A tryptophan sits on a loop of the target, a GFA family protein from Hyphomicrobiales, in a site that also offers methionines, prolines and an acidic tail. The binder is a nanobody (VHH). Nothing here is measured in a laboratory: every structure and binding effect is a computational prediction.

Target sequence: MNQHAHLEGGCQCGAVRYRLTTQPRWVGHCHCRMCQKAHGAPLVSWVAVPSNSVVFTKGLLKYYRSSEKAERGFCPECGTPIACVPASRPGEAPSIDLALATFDDPRTFAPMMHVWCDSAMPWLPINDHLPRFGQGITADDAAE

Starting nanobody: EVQLVESGGGLVQAGGSLRLSCVASGITVRFANLAWYRQPPGNERDWVATILFKYKKYADSVKGRFTVSRDNAKNTLYLQMNSLEPEDTATYYCWDRMFKIWGQGTLVTVSS

Backbone model:
């Protein structure tokens, strides 16, 4: 039962702190090129939540609009990349993704899928048996 | 509080069918990575099937006989079991990957 999970996190220097007020919607690994460049890493693990369920208890993120579809938030003092805010589409509730590795206990949530695997680095083998999607998750994928 | 509750188990003759349900609360089945496992008497839990969005995967021993599905409006996971064999006798559990939470299980007994 995840009632014991610590739902707080922040940047490396401590200038930015956040807390979730709800359970995550989902947790997954993104292999897209934008995430790879934004974090200097072969993938980024994201915790997806409704935008209104994140409270910044200390500091504020600085944002960079990385595309028409997303803004990326980072600590203005130390540069730790923390958030990705996808552009809202008509009829969709606003969401925010927080980097799993910036939570105080990142082992609290188990990632449950890989997305954008068409861009996955071939020198990083993945053997976790999780569902793999070549691109992102669409509304049809969620509708069933 | 996250909770999973299985139902639908019972006694069935070989060749018969059953449909199991797993009602979830505290998580949204629409977004969840959910699985069915089974524990035969005196054995460890074995993976049976996984569902996440449209992705479905089955253990070789149940392919073609079992179907996993969900009803997002009822927040419920299903396992349709057809052509049951005595080897399918087990306690069946649903499991959520993100929170690592099990249901209490439902017993399926397949008589020869």
């Amino acid at each position: 039962m995840n009632q014991h999970a610590h739902l707080e996190g922040g940047c490396q220097c401590g200038a930015v702190r956040y807390r979730l007020t709800t359970q995550p919607r989902w947790v997954g690994h993104c292999h897209c090129r934008m995430c790879q460049k934004a974090h200097g890493a072969p993938l980024v693990s994201w915790v997806a939540v409704p935008s209104n369920s994140v409270v910044f208890t200390k500091g504020l993120l600085k944002y960079y609009r990385s595309s028409e579809k997303a803004e990326r938030g980072f600590c203005p003092e130390c540069g730790t990349p923390i958030a990705c805010v996808p552009a809202s589409r008509p009829g969709e509730a606003p969401s925010i993704d927080l980097a799993l590795a910036t939570f105080d206990d990142p082992r609290t949530f188990a990632p449950m899928m890989h997305v954008w695997c068409d861009s996955a680095m071939p020198w990083l083998p993945i053997n976790d048996h999780l569902p793999r999607f070549g691109q992102g998750i669409t509304a049809d994928d969620a509708a069933e | 509080e996250v909770q999973l509750v299985e139902s639908g188990g019972g006694l069935v003759q070989a060749g018969g069918s059953l449909r199991l349900s797993c009602v979830a609360s505290g998580i949204t089945v629409r977004f969840a990575n959910l699985a069915w496992y089974r524990q035969p008497p005196g054995n460890e839990r074995d993976w049976v099937a996984t569902i996440l969005f449209k992705y479905k995967k089955y253990a070789d021993s149940v392919k073609g006989r079992f179907t996993v599905s969900r009803d997002n409006a009822k927040n419920t996971l299903y396992l349709q079991m057809n052509s049951l064999e005595p080897e399918d006798t087990a306690t069946y559990y649903c499991w959520d990957r993100m929170f690592k939470i099990w249901g209490q299980g439902t017993l399926v007994t397949v008589s020869s």

Residues are numbered sequentially along each chain, without an antibody scheme. Swapped residues always belong to the binder, and the partners they touch to the target. Each trial modifies the reference, meaning the best design so far.

## Trial 1: F31T+M98L

Problem: In CDR1, F31 rests against target R25. In CDR3, M98 lies on P24, W26 and V27, with a backbone hydrogen bond to A110. Is F31T+M98L predicted to hold the target more tightly?

Solution: Seemingly not; its grip stays similar, and the starting design remains the reference. T31 only grazes M112, and L98 keeps just V27. The contacts do not explain why these losses cost so little.

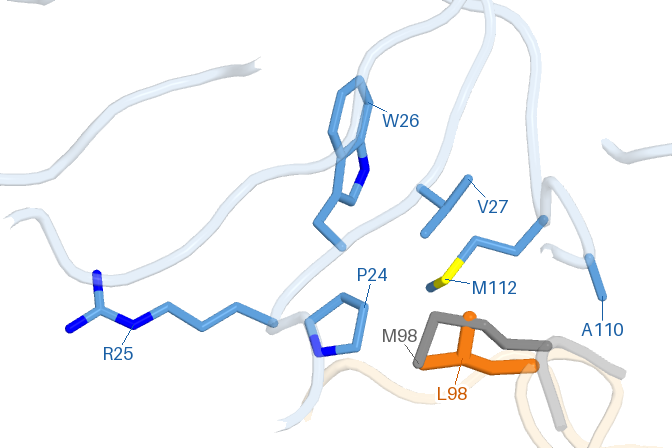
M98L near target P24, W26, V27 and A110, with the old side chain gray, the new one orange and target residues blue. These views use one predicted model apiece and draw its polar contacts as dashes; the text goes by what most predictions agree on, which may be fewer bonds.

## Trial 2: R97I+K100R

Problem: In CDR3, R97 hydrogen-bonds to the backbone of target P111 and leans on M112 and L130, while K100 brushes A110. What verdict would you predict for R97I+K100R?

Solution: Favourable; modelled binding goes up, and this becomes the reference. I97 keeps only M112, R100 bonds to the backbone of R107, and binder K54 loses contact with D141. The new bond may help, as may removing a charge from beside hydrophobic residues, but the two effects cannot be separated.

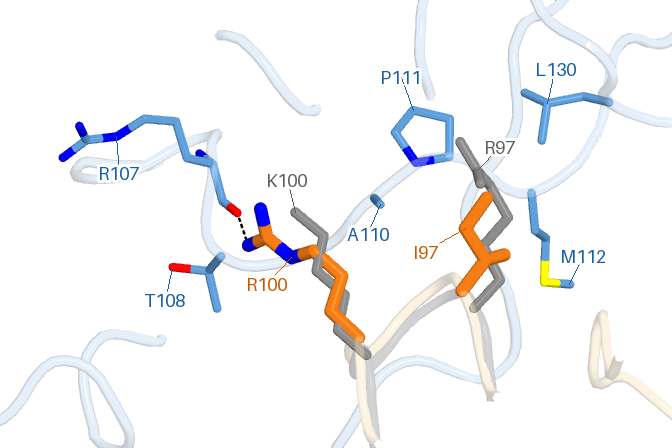
R97I+K100R beside target R107, A110, P111, M112 and L130.

## Trial 3: N33A+F53L+I97Q+R100Q

Problem: N33 in CDR1 touches target M112 and bonds to its backbone. F53 in CDR2 covers M113, I137, D141 and A142. I97 touches M112, and R100 bonds to the R107 backbone. Is N33A+F53L+I97Q+R100Q predicted to bind better, worse or the same?

Solution: Far better, so it becomes the reference. A33 still touches M112, and L53 trades M113 for W26. Q97 restores the P111 bond and L130 contact, while Q100 keeps the R107 bond and adds A110. Glutamine can donate such bonds without carrying a charge.

Elsewhere, binder W47 meets target H129, and binder T50 bonds to that residue's backbone. The smaller side chains may let the nanobody seat better, though no single swap can take the credit.

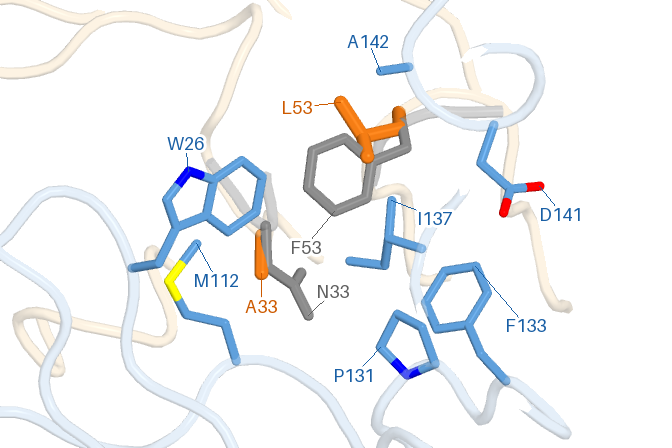
F53L+N33A with target W26, M112, I137, D141 and A142.

## Trial 4: R30K+F99N

Problem: R30 in CDR1 lies against target E144, and F99 in CDR3 against Q23 and F109. Where is R30K+F99N expected to stand in binding?

Solution: About level with the reference, which stays. K30 only skims A142 and N99 only skims Q23, suggesting that the original contacts contribute little.

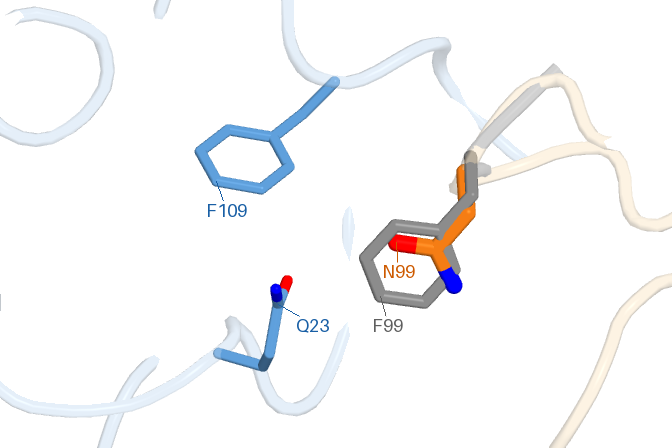
F99N beside target Q23 and F109.

## Trial 5: F31G+Q97K

Problem: F31 now rests on target W26, while Q97 bonds to the P111 backbone and touches L130. Might F31G+Q97K be expected to bind more poorly?

Solution: Yes, much poorer binding is expected, and both swaps are dropped. G31 hardly reaches M112. K97 lies against A110, P111 and L130 without the hydrogen bond, and binder T50 loses its bond to H129. A charge with no partner may be costly here, and glycine may also loosen CDR1.

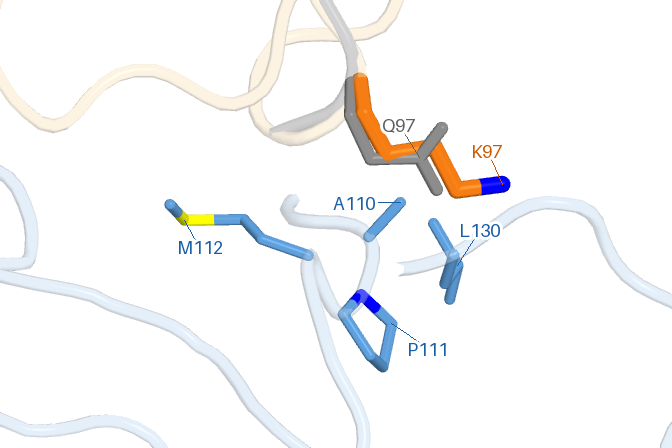
Q97K among target A110, P111, M112 and L130.

## Trial 6: T50R+F99L

Problem: T50 in CDR2 bonds to the backbone of target H129 and touches P131. F99 contacts Q23 and F109. Is T50R+F99L predicted to hold on more tightly?

Solution: Seemingly not; its grip loosens greatly, and the reference stands. L99 keeps both partners. R50 keeps P131 but loses the bond, and binder W47 leaves H129. A long, charged arginine probably fits poorly where threonine sat close to the backbone, and a new salt bridge from binder K54 to D141 does not compensate.

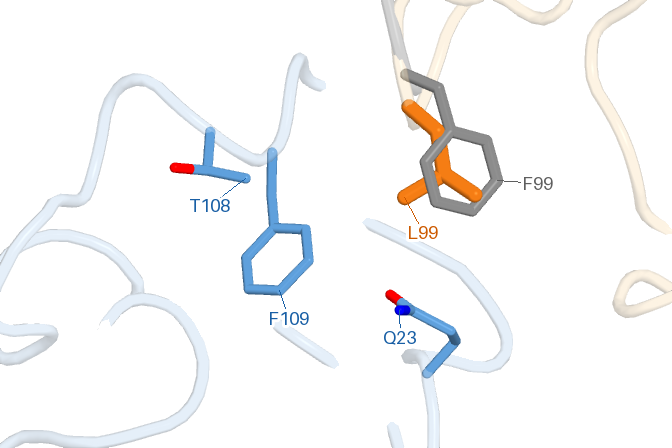
F99L next to target Q23, T108 and F109.

## Trial 7: L53Q+K54Y

Problem: L53 nestles against target W26, I137, D141 and A142. Its CDR2 neighbour K54 forms a salt bridge and a backbone-directed hydrogen bond with D140, and touches A143. What verdict would you predict for L53Q+K54Y?

Solution: Strongly unfavourable; modelled binding falls, and the variant is set aside. It has no reliable placement, so its contacts are unknown. Plausibly, glutamine is too polar for the patch around W26, and tyrosine cannot replace the charge facing the acidic tail.

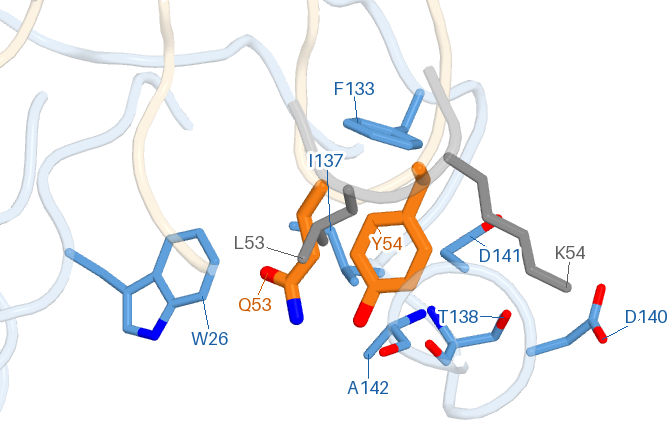
L53Q+K54Y laid onto the earlier design's pose, near target W26, I137, D140 and D141.

## Trial 8: K54F+Y55S+Q97W+Q100S

Problem: K54 pairs with target D140, and Y55 in CDR2 rests on P131. Q97 and Q100 bond to the backbones of P111 and R107. Is K54F+Y55S+Q97W+Q100S predicted to bind better, worse or the same?

Solution: Far worse, and the reference is kept. The model cannot position this variant with confidence. The swaps remove a charge, a ring and two glutamine donors at once, so any of them could be responsible.

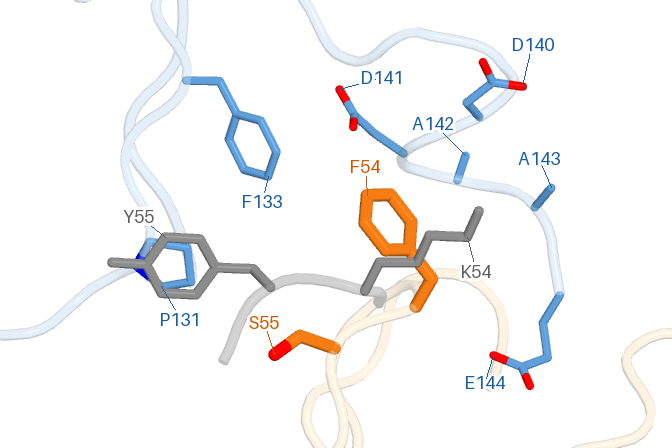
K54F+Y55S with target P131, F133, D140 and D141.

## Trial 9: R30S+F31I+Y55F+F99Q

Problem: R30 touches target E144, F31 touches W26, Y55 touches P131, and F99 touches Q23 and F109. Where is R30S+F31I+Y55F+F99Q expected to stand in binding?

Solution: Far behind the reference, so it goes no further. F55 keeps P131 and adds L130, but S30, I31 and Q99 make only glancing contacts. Binder T50 again loses its H129 bond. Since positions 30 and 99 tolerated lost contacts earlier, that bond or the accumulated losses may be the cause.

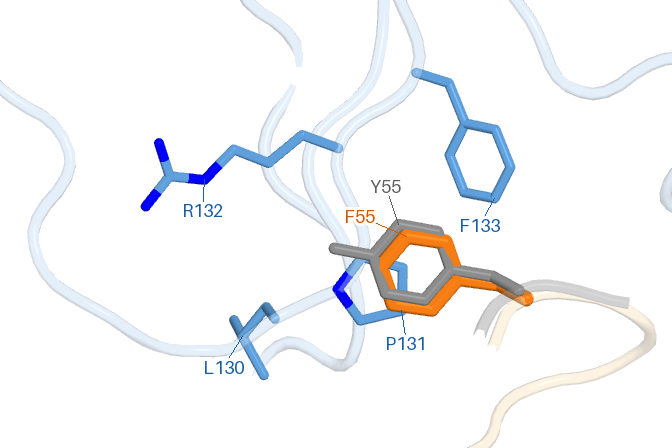
Y55F beside target L130, P131, R132 and F133.

## Trial 10: A32N+F99Y

Problem: A32 in CDR1 just brushes target M112, and F99 lies on Q23 and F109. Might A32N+F99Y be expected to bind more poorly?

Solution: Yes, poorer binding is expected, and neither swap is kept. N32 presses on M112, and Y99 adds a hydrogen bond to Q23. However, binder T50 loses both H129 and P131, and binder K54 loses its bond to the D140 backbone. The local gains appear to come at the expense of CDR2's fit.

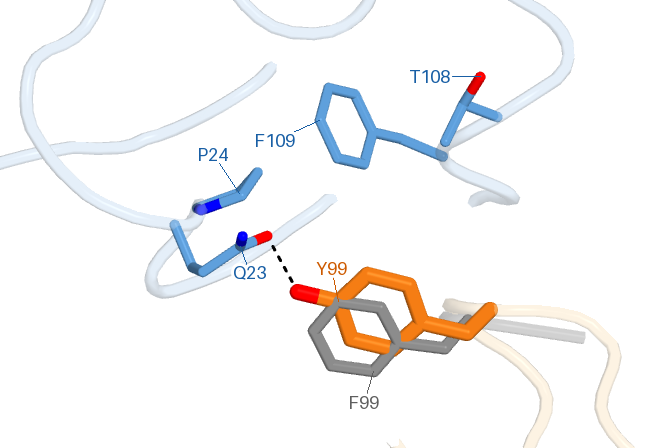
F99Y near target Q23, P24 and F109.

## Trial 11: T50S+L52I

Problem: T50 bonds to the backbone of target H129 and touches P131. L52, also in CDR2, sits against W26, M113 and P131. Is T50S+L52I predicted to hold on more tightly?

Solution: Seemingly not; its grip is much looser, and the reference stays. S50 makes no lasting contact, and I52 trades W26 and M113 for M112. Binder Y55 leaves P131 and bonds to D141. Both swaps are chemically mild, so shape probably matters here: serine lacks threonine's methyl group, and isoleucine branches closer to the backbone than leucine.

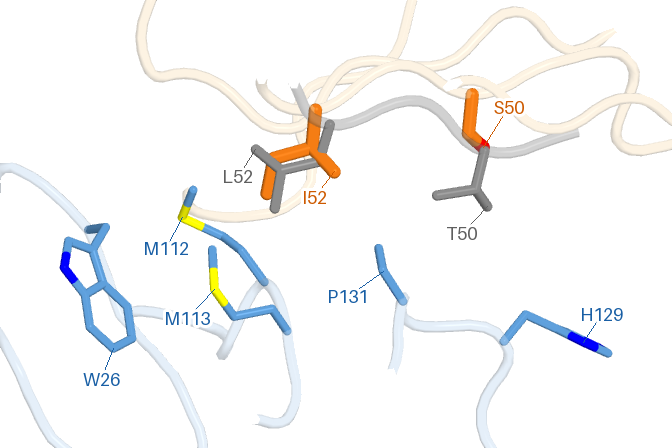
T50S+L52I among target W26, M112, M113, H129 and P131.

## Trial 12: T50S+L53K+M98K+Q100Y

Problem: T50 bonds to target H129 and Q100 to R107. L53 contacts W26, I137, D141 and A142. M98 lies among P24, V27, F109 and M112, with its backbone bonded to A110. What verdict would you predict for T50S+L53K+M98K+Q100Y?

Solution: Strongly unfavourable; modelled binding drops, and the variant is discarded. No dependable binding arrangement emerges. Two lysines facing largely hydrophobic patches are likely culprits, although the other swaps may contribute.

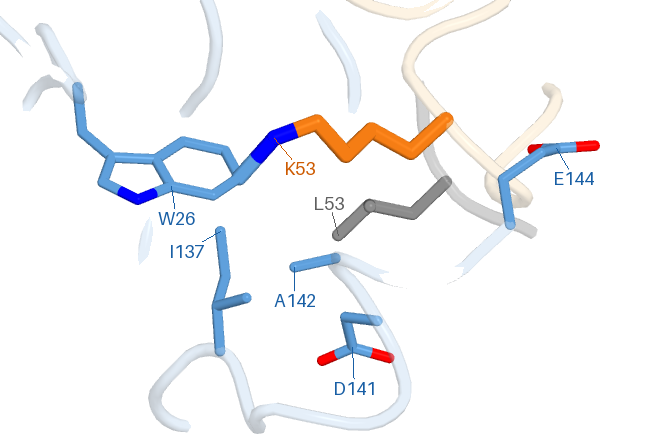
L53K with target W26, I137, D141 and A142.

## Trial 13: R30Y+L53M

Problem: R30 leans on target E144, and L53 on W26, I137, D141 and A142. Is R30Y+L53M predicted to bind better, worse or the same?

Solution: About the same, leaving the reference unchanged. Y30 bonds to the backbones of A142 and A143, while M53 keeps all of leucine's partners except D141. Methionine seems an acceptable hydrophobic substitute, and the extra bonds bring no clear net gain.

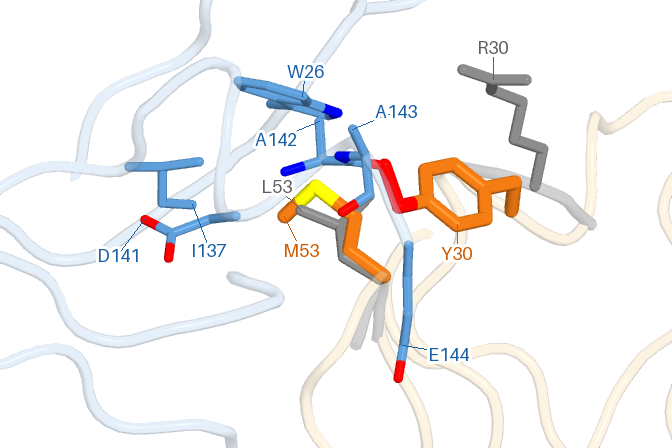
R30Y+L53M near target W26, I137, A142, A143 and E144.

## Trial 14: L52F+L53F+Q97R+M98L

Problem: L52 and L53 both touch target W26, Q97 bonds to the P111 backbone, and M98 contacts P24, V27, F109 and M112. Where is L52F+L53F+Q97R+M98L expected to stand in binding?

Solution: Far behind the reference, which is retained. The variant's position on the target is uncertain. F53 and R97 both worked within the starting design's interface, so the trouble may lie in the combination, perhaps two adjacent rings crowding CDR2.

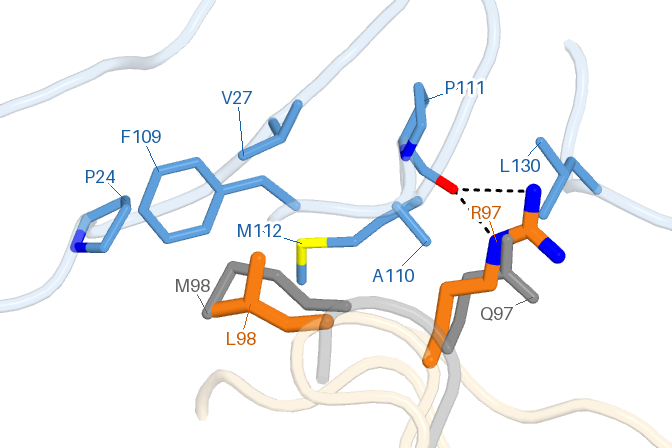
Q97R+M98L beside target V27, F109, P111, M112 and L130.

## Trial 15: F31T+M98L

Problem: The swaps of trial 1 return on the current reference. Here F31 rests on target W26, and M98 touches P24, V27, F109 and M112 while bonding to A110. Might F31T+M98L be expected to bind more poorly?

Solution: No; it should bind better, and it becomes the reference. T31 lightly touches W26 and M112, and binder L53 loses I137. L98 trades P24 for R25 but keeps the other partners and the backbone bond, whereas in trial 1 it kept only V27. The intervening swaps may have positioned CDR3 to suit leucine, though T31 could share the credit.

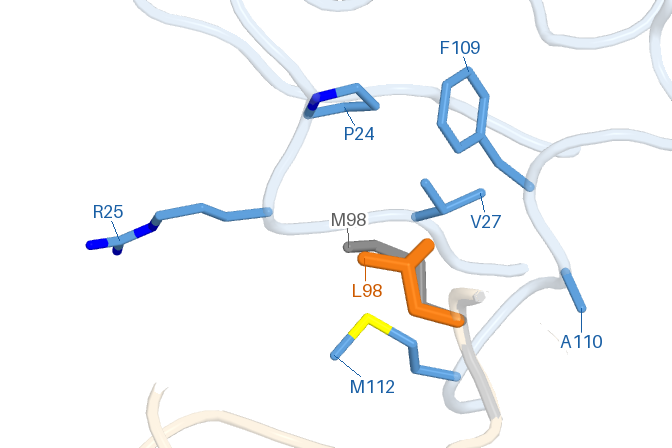
M98L among target R25, V27, F109, A110 and M112.

## Trial 16: L52M+L53P+Q97G+F99N

Problem: L52 touches target M113 and P131, and L53 touches W26, D141 and A142. Q97 bonds to the P111 backbone, and F99 contacts Q23 and F109. Is L52M+L53P+Q97G+F99N predicted to hold on more tightly?

Solution: Seemingly not; its grip weakens greatly, and the swaps are dropped. The nanobody shifts on the target. M52 touches W26 and M113, but P53 and G97 make only faint contacts and N99 none that persist. Binder T50 loses H129 and P131, while framework E44 reaches H129 instead. Proline and glycine probably remove anchors and alter both loops.

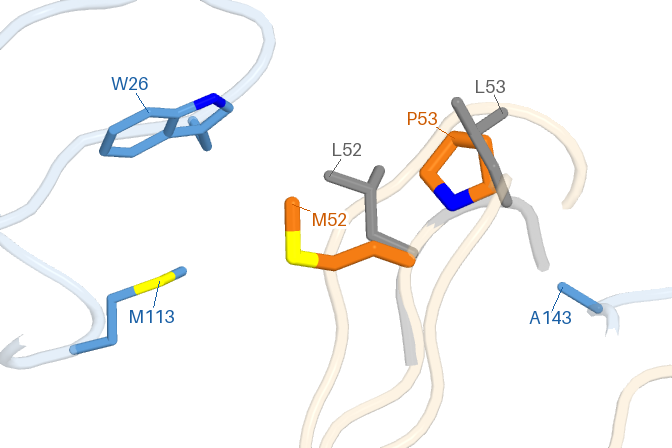
L52M+L53P with the old binder laid onto the new pose, near target W26, M113 and A143.

## What the predictions favour

The best design comes from trial 15 and carries F31T+N33A+F53L+R97Q+M98L+K100Q relative to the start. It is predicted to bind far better than the starting nanobody, with a confidently modelled interface.

Final nanobody: EVQLVESGGGLVQAGGSLRLSCVASGITVRTAALAWYRQPPGNERDWVATILLKYKKYADSVKGRFTVSRDNAKNTLYLQMNSLEPEDTATYYCWDQLFQIWGQGTLVTVSS

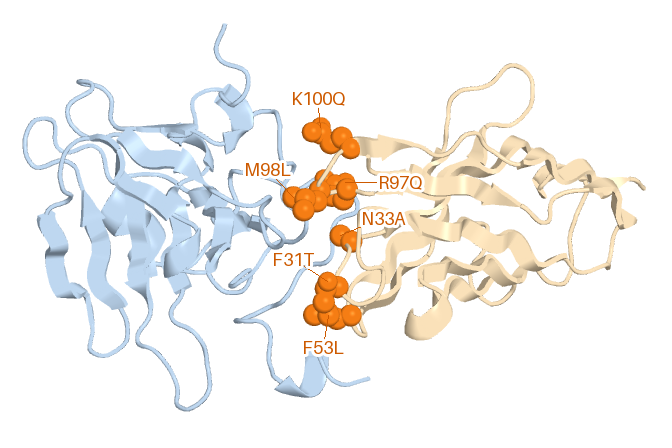
The whole final complex, with the target pale blue, the binder pale orange and side chains that differ from the start as orange spheres.

In CDR2, the predictions favour threonine at 50, bonded to the backbone of target H129, with binder W47 alongside. Every variant that loses this bond is predicted to bind worse. They also favour leucine at 52 against target M113 and P131, leucine or methionine at 53 against W26, and a ring at 55 on P131. Binder K54 meets the acidic tail at D140, and framework R70 and N72 engage E144.

In CDR3, they favour neutral glutamines at 97 and 100, bonding to the target backbone at P111 and at R107 and T108. Between them, leucine at 98 lies against target V27, F109 and M112, its backbone bonded to A110. Small side chains suffice at 31 and 33 in CDR1, and positions 30 and 99 tolerate some change.

Because swaps come in groups, the warnings are inferences. The predictions disfavour polar, charged or proline side chains at 53, lysine at 97 or 98, loss of the charge at 54, and added contacts that unseat T50.